# Nanobody variants against a DUF2190 family protein

Target, a DUF2190 family protein: MAAPNIVNVATITAKTDTLKLTGTSAVALLSNAASSGKVLKVNSLVVANIDGTSAATITVGIYPQDDIGGTPVLLASTISVPADASLVVIDKNMGLYLEEDTSIGVTASAADDLACTITYEELS

Starting nanobody (the binder), numbered sequentially along the chain: AVQLQASGGGFVQPGGSLRLSCAASGFTFSFHAMGWFRQAPGKEREFVSYIESIDGTTYYEDSVKGRFTISRDNSKNTVYLQMNSLRAEDTATYYCAADFRGADYYDESYYGYWGQGTQVTVSS

Computed backbone of the complex, before any changes:
């Protein structure tokens, strides 16, 4: 099924997902499956450093396949998030959409320091 | 599509050596830690070794420490397991896996993708 026309959608479902980054491998934060019939409108991505002593870096990539397949184009690369601070990587004004068979992946420089919160709308 | 192709298994006498290779494609290899697991007939799959993506830190199951060495070559998208001083109890199918979940390297449930395995048989 083709992805919807974003000015004439049948349903809009708002979602917030969270993910604590417990390792340093890239992980899928948000994925839009192939042939899902959906567009995901990404409203915000906030990365918090919950470690009180050390900065850690975040890398955010837009992947050309779902589940972080392929080679990403990086939206943020090794950007420092200071101890006890938060970083807004995506805000609503950026106009970011995930079409079918794409994903957002995140990579932390240190285990257990960073947590991600992503808000988005599923349009179908 | 993510693919992992393990090779290098075979028959070897006790005390011998083998080098396993796992060629990866379909993802950004350098962003993911890699692991080796093994499964003997009638037994649960067990952790063997793990190598981090960021700093190359390695971990080993106690029974293989000092005998096995994990390494990676990001330019060839390949992880290796050098197995020395092989024993009959090392006989198993050896599987490589890519860490897409980022938590406990010894827990197979945190790996997203697995190779088909390569047989290692150690017998006199």
């Amino acid at each position: 099924m083709a992805a919807p026309n974003i000015v004439n959608v049948a349903t809009i479902t708002a979602k917030t997902d969270t993910l604590k980054l417990t390792g340093t491998s890239a992980v899928a934060l948000l994925s839009n499956a192939a042939s899902s019939g959906k567009v995901l409108k990404v409203n915000s991505l906030v990365v918090a450093n919950i470690d009180g002593t050390s900065a850690a870096t975040i890398t955010v990539g837009i992947y050309p396949q779902d589940d972080i397949g392929g080679t990403p184009v990086l939206l943020a690369s090794t950007i420092s998030v200071p101890a006890d601070a938060s970083l807004v990587v995506i805000d609503k004004n950026m106009g970011l959409y995930l079409e079918e068979d794409t994903s957002i992946g995140v990579t932390a420089s240190a285990a257990d320091d960073l947590a991600c919160t992503i808000t988005y709308e599923e349009l179908s | 599509a993510v693919q992992l192709q393990a090779s290098g298994g075979g028959f070897v006498q006790p005390g011998g050596s083998l080098r396993l290779s796992c060629a990866a494609s379909g993802f950004t290899f350098s962003f993911h830690a890699m692991g080796w697991f093994r499964q003997a007939p009638g037994k649960e799959r067990e952790f063997v070794s793990y190598i981090e993506s960021i700093d190359g830190t390695t971990y080993y199951e106690d029974s293989v420490k000092g005998r096995f060495t994990i390494s990676r070559d990001n330019s060839k998208n390949t992880v290796y397991l050098q197995m020395n001083s092989l024993r009959a109890e090392d006989t198993a199918t050896y599987y490589c896996a890519a860490d897409f979940r980022g938590a406990d390297y010894y827990d197979e449930s945190y790996y997203g993708y697995w190779g088909q395995g390569t047989q290692v048989t150690v017998s006199s």

Every structure and binding outcome here is predicted, and none has been measured.

## 1. G26Q, F27Y, H32M

With the starting design as parent, what happens when the binder's CDR1 takes G26Q, F27Y and H32M?

Result: The variant scores far below the parent. In the parent, Gly26 shares a backbone hydrogen bond with target Gly70, Phe27 grazes target Ile68 and Gly70, and His32 rests on target Ala26. The variant cannot be placed reliably on the target, so its contacts offer no explanation.

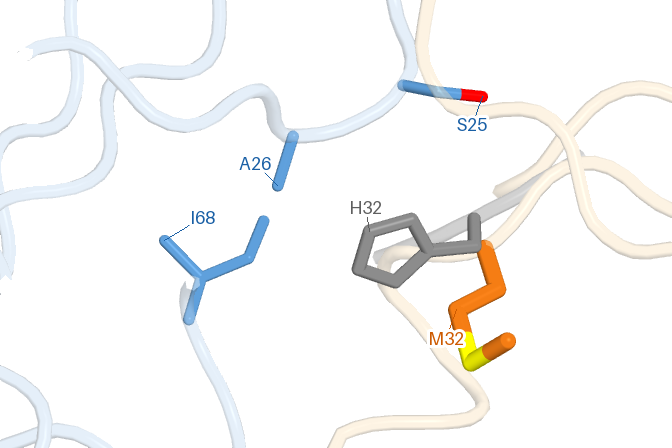
H32M overlaid on the parent's pose near target Ser25, Ala26 and Ile68, with the old side chain gray, the new one orange and target residues blue. In every panel, a dashed line is a polar contact in that particular model; the text follows the consensus of the predictions, so the two can differ.

## 2. T28Y, S53I, Y113R

What about a mutation in each loop: T28Y in CDR1, S53I in CDR2 and Y113R in CDR3?

Result: The combination is computed to be favorable and becomes the parent. Thr28 hydrogen-bonds to the backbone of target Gly70, whereas Tyr28 lies against target Thr71 and Pro72. Ile53 presses on target Thr24 and Ser25, which Ser53 only brushes. Arg113 turns a faint contact with target Asp67 into a hydrogen bond to its backbone, and binder Phe31 gains contact with target Thr59. Broader packing may help, but no single mutation can take the credit.

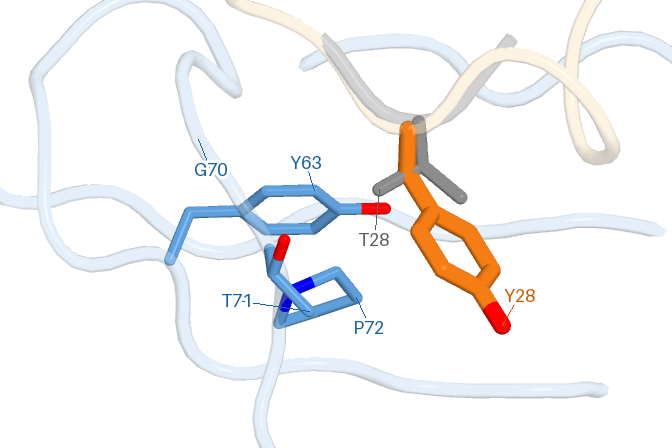
T28Y beside target Tyr63, Gly70, Thr71 and Pro72.

## 3. G26A, D99L, G102D

How does G26A in CDR1 fare alongside D99L and G102D in CDR3?

Result: This variant is expected to be a much weaker binder. The parent's Gly26 bonds to the backbone of target Gly70, its Asp99 sits against target Ser25, and its Gly102 skims target Thr22, Gly23 and Val27. Replacing either glycine could strain a loop, but without a dependable model of the complex that is conjecture.

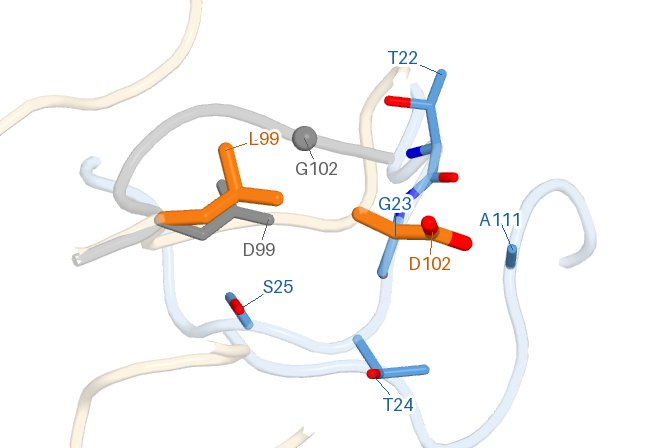
G102D and D99L overlaid on the parent's pose, with target Thr22, Gly23, Thr24 and Ser25.

## 4. I53G, F100V, R113Y

Suppose I53G and F100V shrink side chains in CDR2 and CDR3, while R113Y restores the starting tyrosine. What follows?

Result: The variant is predicted to bind far more tightly, and it is the new parent. Gly53 trades the isoleucine's packing for a hydrogen bond from its backbone to target Ser25. Where Phe100 leans on target Ile68, Val100 meets target Asp67 and bonds backbone to backbone with Ala28, in a target strand. Tyr113 keeps the arginine's bond to the backbone of target Asp67, packs against that residue and also bonds to the backbone of target Asp66.

Nearby, binder His32 leaves target Ala26 to contact Ile68 and bond to its backbone, binder Phe31 reaches target Pro72, and binder Asp99 stops packing against target Ser25. The smaller side chains may let the backbones approach more closely, though the mutations' effects cannot be separated.

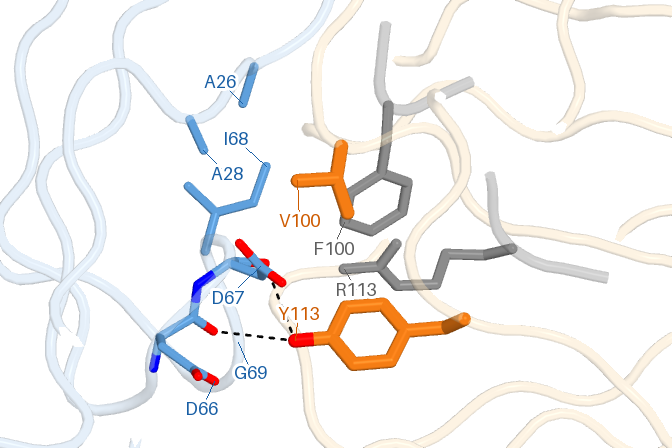
F100V and R113Y with target Ala28, Asp66, Asp67 and Ile68.

## 5. Y113H

What does a smaller ring do in CDR3, with Y113H alone?

Result: The mutation is predicted to be damaging, so Tyr113 stays. Histidine retains the bond to the backbone of target Asp67 but loses the packing there and the bond to target Asp66. Binder Glu52 also loses its packing against target Gly23. Tyrosine's longer reach probably suits this target loop better than histidine's.

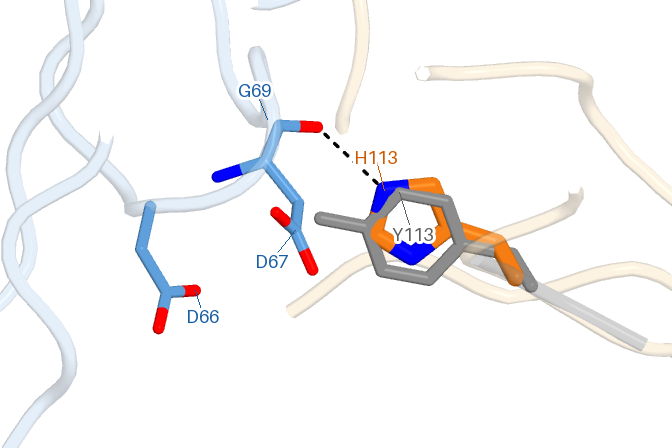
Y113H beside target Asp66, Asp67 and Gly69.

## 6. Y28T, F31N, V100K

Where do Y28T and F31N in CDR1, with V100K in CDR3, leave the design?

Result: It scores far below the parent. There, Tyr28 covers target Thr71 and Pro72, Phe31 covers target Ala26 and Pro72, and Val100 touches target Asp67. Their backbones pair with target Gly70, Ala26 and Ala28, respectively. Removing both rings around the proline could be costly, but the variant's placement is too uncertain to tell.

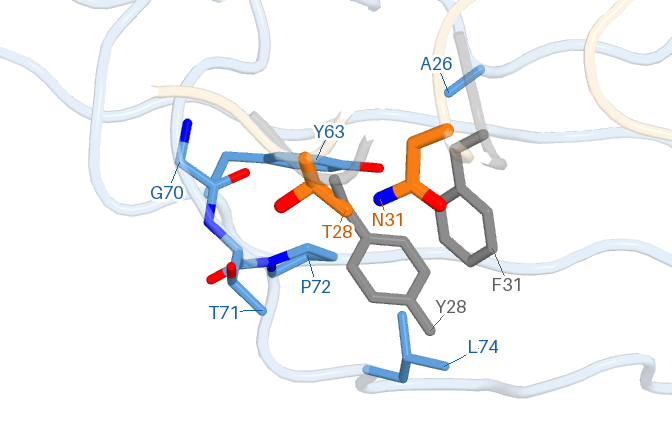
F31N and Y28T overlaid on the parent's pose near target Ala26, Gly70, Thr71 and Pro72.

## 7. F31N, G53S, A103S

And if F31N comes instead with G53S in CDR2 and A103S in CDR3?

Result: The set is computed to be strongly unfavorable. It removes the Phe31 ring from target Ala26 and Pro72, adds a side chain where Gly53 bonds to target Ser25, and puts a hydroxyl on Ala103, which grazes target Thr22. No convincing bound arrangement emerges, leaving the cause open.

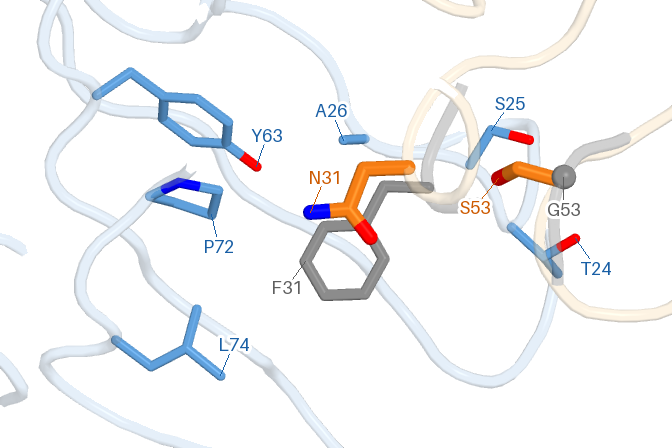
F31N and G53S overlaid on the parent's pose, with target Thr24, Ser25, Ala26 and Pro72.

## 8. F31R, D55N, D99T

What comes of making each loop more positive, through F31R, D55N and D99T?

Result: The variant is predicted to bind much more weakly. Arg31 keeps the backbone bond to target Ala26 but lacks phenylalanine's packing there and on Pro72. Asn55 hardly reaches target Thr24, which Asp55 both contacts and hydrogen-bonds. Thr99, like Asp99, touches the target only lightly.

Other binder contacts shift: Tyr28 slips from target Thr71, His32 loses its bond to target Ile68, and Glu52 exchanges packing against target Gly23 for a bond to Thr24. New packing by Val100 on target Ile68 and Ala103 on target Thr22 apparently fails to compensate.

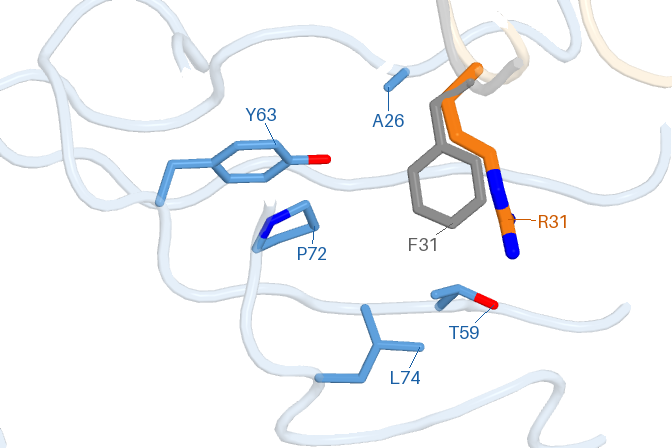
F31R with target Ala26, Thr59, Tyr63, Pro72 and Leu74.

## 9. D99L

How does D99L, in CDR3, behave by itself?

Result: It is predicted to be advantageous and joins the parent. Its own contacts explain little: Asp99 skims target Ala26 and Ile68, and Leu99 merely adds a light touch on target Val27. Elsewhere, binder Glu52 settles against target Thr24, and the backbone of binder Ala103 bonds to target Thr22. Removing a charge near nonpolar residues may help, or the loops may sit better. Variant 3 thus concealed a mutation that can be useful.

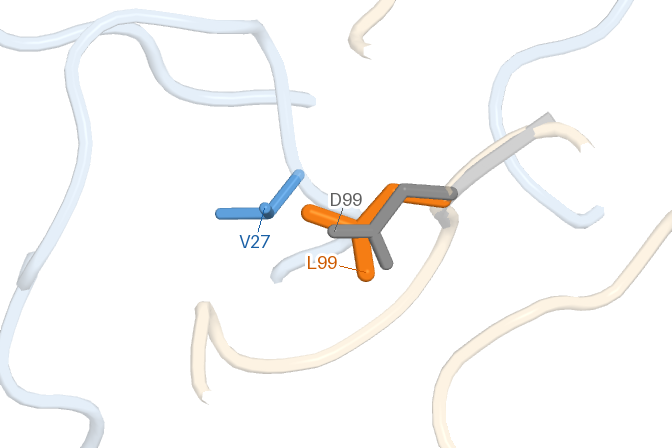
D99L beside target Val27.

## 10. F31N

What does F31N do when nothing else changes?

Result: The variant scores below the parent. Asn31 preserves the backbone bond and packing with target Ala26, and adds a hydrogen bond to target Tyr63. However, it no longer covers target Pro72, and binder Tyr28 loses its packing against target Thr71. Aromatic rings fit well against proline, and that contact seems to be worth more than the new polar bond.

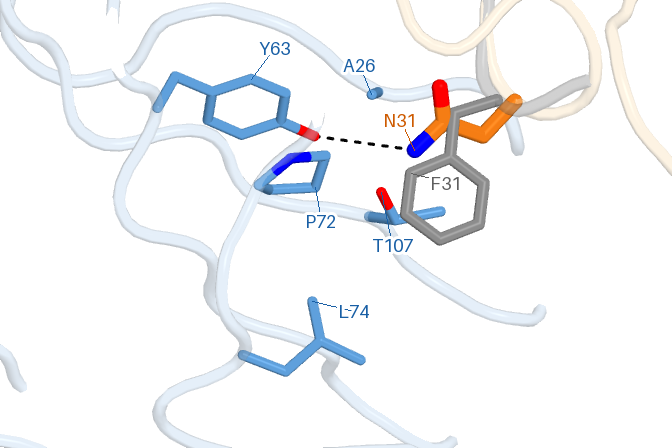
F31N among target Ala26, Tyr63, Pro72 and Leu74.

## 11. H32F, G102S, Y105P

What should we expect from H32F in CDR1 plus G102S and Y105P in CDR3?

Result: Together they are computed to be unfavorable. Phe32 still lies against target Ile68 but cannot make histidine's hydrogen bond to its backbone. Ser102 sits more firmly than glycine on target Leu19 and Val27, and bonds to target Thr22 and the backbone of Lys20. Neither tyrosine nor proline at binder position 105 makes a lasting contact, and binder Glu52 loses its packing against target Thr24. The missing histidine bond or a proline-stiffened loop could outweigh the gains.

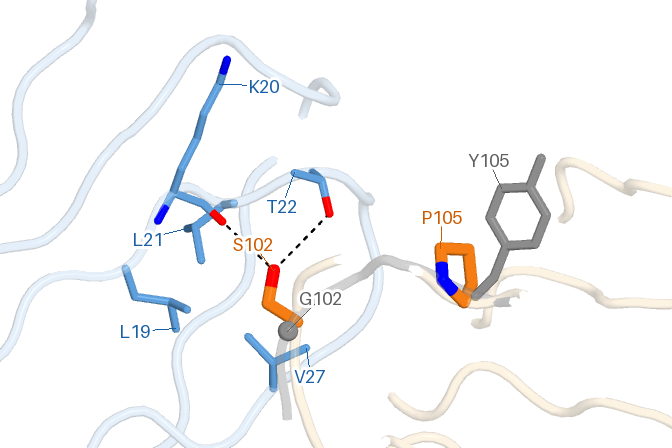
G102S and Y105P with target Leu19, Lys20, Thr22 and Val27.

## 12. V100L

Does one more carbon in CDR3, from V100L, make a difference?

Result: Leucine is predicted to be tolerated, scoring about level with the parent, which keeps Val100. The backbone bond to target Ala28 and the contact with target Asp67 both persist. Extra packing against target Ala28 and Ile68 brings no evident benefit.

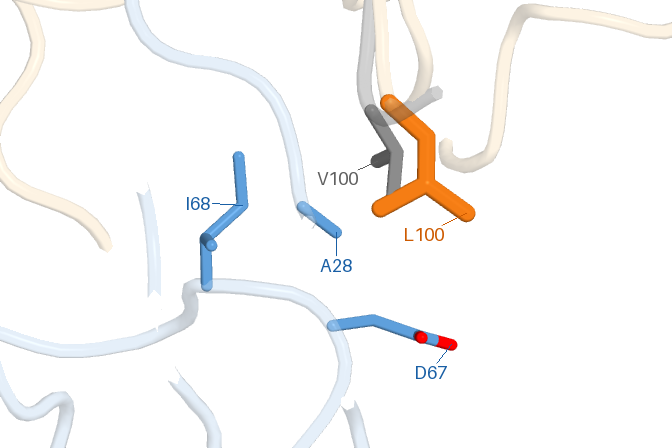
V100L beside target Ala28, Asp67 and Ile68.

## 13. E52Y

What if E52Y replaces a CDR2 carboxylate with an aromatic ring?

Result: The mutation is predicted to be severely damaging. Both residues lie against target Gly23 and Thr24, but only Glu52 hydrogen-bonds to the backbone of target Thr24 and Ser25 and to the Ser25 side chain. Binder Val100 and Tyr105 gain packing against target Ile68 and Gly23, respectively. This target loop appears to need a polar partner that added packing cannot replace.

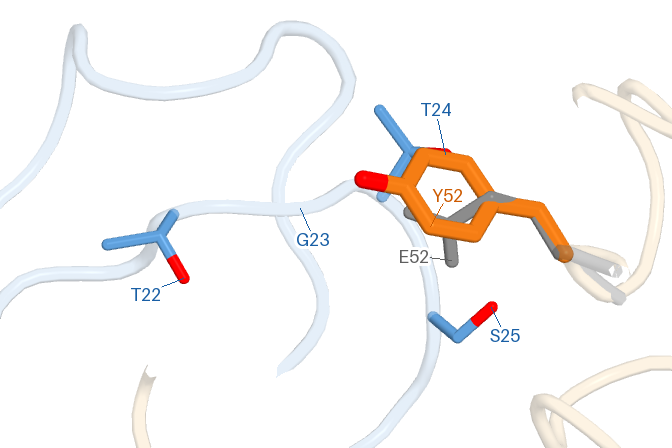
E52Y with target Thr22, Gly23, Thr24 and Ser25.

## 14. I54G, V100K, G102A

How does the design respond to I54G in CDR2 with V100K and G102A in CDR3?

Result: It is expected to be a weaker binder, although each mutated position gains contacts. Ile54 has no consistent partner, while Gly54 bonds to the backbone of target Thr24. Lys100 keeps valine's contacts and adds a salt bridge to target Asp67. Ala102 presses on target Leu19 and Val27, which glycine only brushes. Binder Phe31 also reaches target Thr59, and the backbone of binder Asp55 bonds to target Thr24.

The cost may lie elsewhere: binder Tyr28 and Glu52 lose packing against target Thr71 and Thr24, respectively, and binder Ala103 loses its bond to target Thr22.

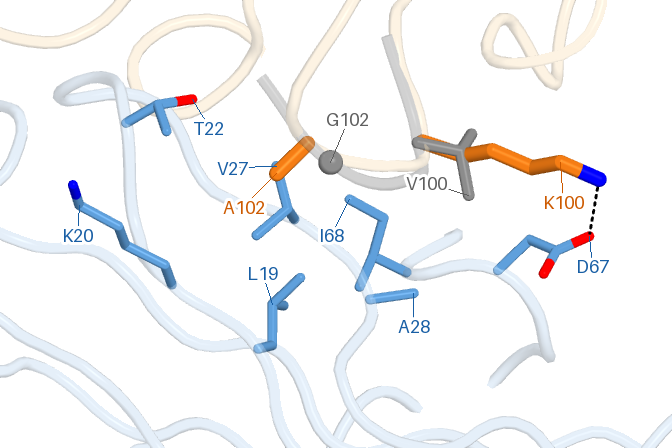
V100K and G102A with target Leu19, Val27, Ala28 and Asp67.

## 15. G102S

What is the effect of G102S on its own?

Result: The change is computed to be roughly neutral, and Gly102 stays. Glycine grazes target Leu19 and Val27, and serine only Val27, without the hydrogen bonds seen in variant 11. That variant's decline therefore more likely reflects its other mutations or their combination.

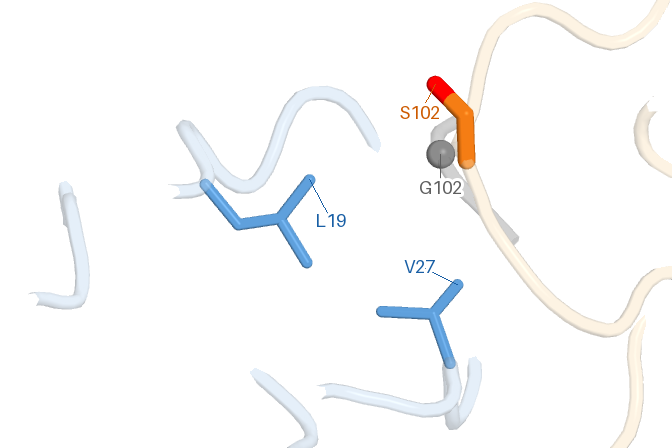
G102S beside target Leu19 and Val27.

## 16. H32Y, V100F, G102S

What happens when G102S is joined by H32Y in CDR1 and V100F in CDR3?

Result: The variant is predicted to bind far more weakly, and its position on the target is unresolved. In the parent, His32 holds target Ile68, Val100 engages target Ala28 and Asp67, and Gly102 makes only glancing contacts. Since G102S alone is tolerated, suspicion falls on the bulkier rings, either or both of which may crowd the target loop around Ile68.

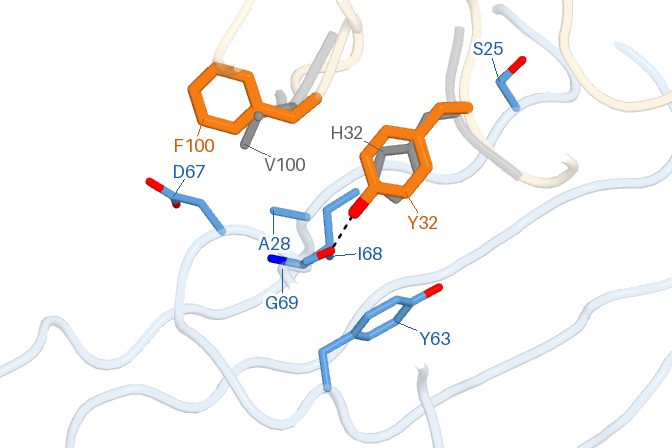
V100F and H32Y overlaid on the parent's pose near target Ala28, Tyr63, Asp67 and Ile68.

## What this target asks of a binder

The best design is variant 9, which scores far above the start and has a confidently predicted interface. It differs from the start by T28Y, S53G, D99L and F100V.

Its sequence: AVQLQASGGGFVQPGGSLRLSCAASGFYFSFHAMGWFRQAPGKEREFVSYIEGIDGTTYYEDSVKGRFTISRDNSKNTVYLQMNSLRAEDTATYYCAALVRGADYYDESYYGYWGQGTQVTVSS

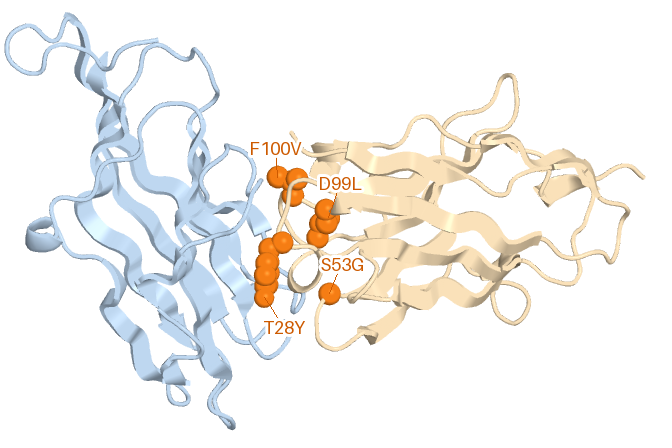
The whole final complex, with the target pale blue, the binder pale orange and side chains that differ from the start as orange spheres.

The predictions favor a binder that grips two target loops, Thr22 to Ala26 and Asp66 to Pro72, largely through hydrogen bonds involving backbone. At the first, they favor a hydrogen-bonding carboxylate at binder position 52. Binder Asp55 and the backbones of Phe31, Ala33, Gly53 and Ala103 complete that grip, although the case for aspartate at 55 and glycine at 53 rests on combined mutations.

At the second loop, the models favor aromatic rings at binder positions 28 and 31 around target Pro72, histidine at 32 against target Ile68, and tyrosine at 113 along target Asp66 and Asp67. Binder Gly26 bonds to the backbone of target Gly70, and binder Arg101 forms a salt bridge with target Asp67. In CDR3, leucine is preferred to aspartate at 99, valine or leucine suits 100, and glycine or serine suits 102.

The predictions argue most directly against E52Y, F31N and Y113H, and less directly against replacing binder Gly26 or putting bulkier rings at 32 and 100. They give little reward for a new hydrogen bond, salt bridge or patch of packing that comes at the expense of the contacts already holding these loops.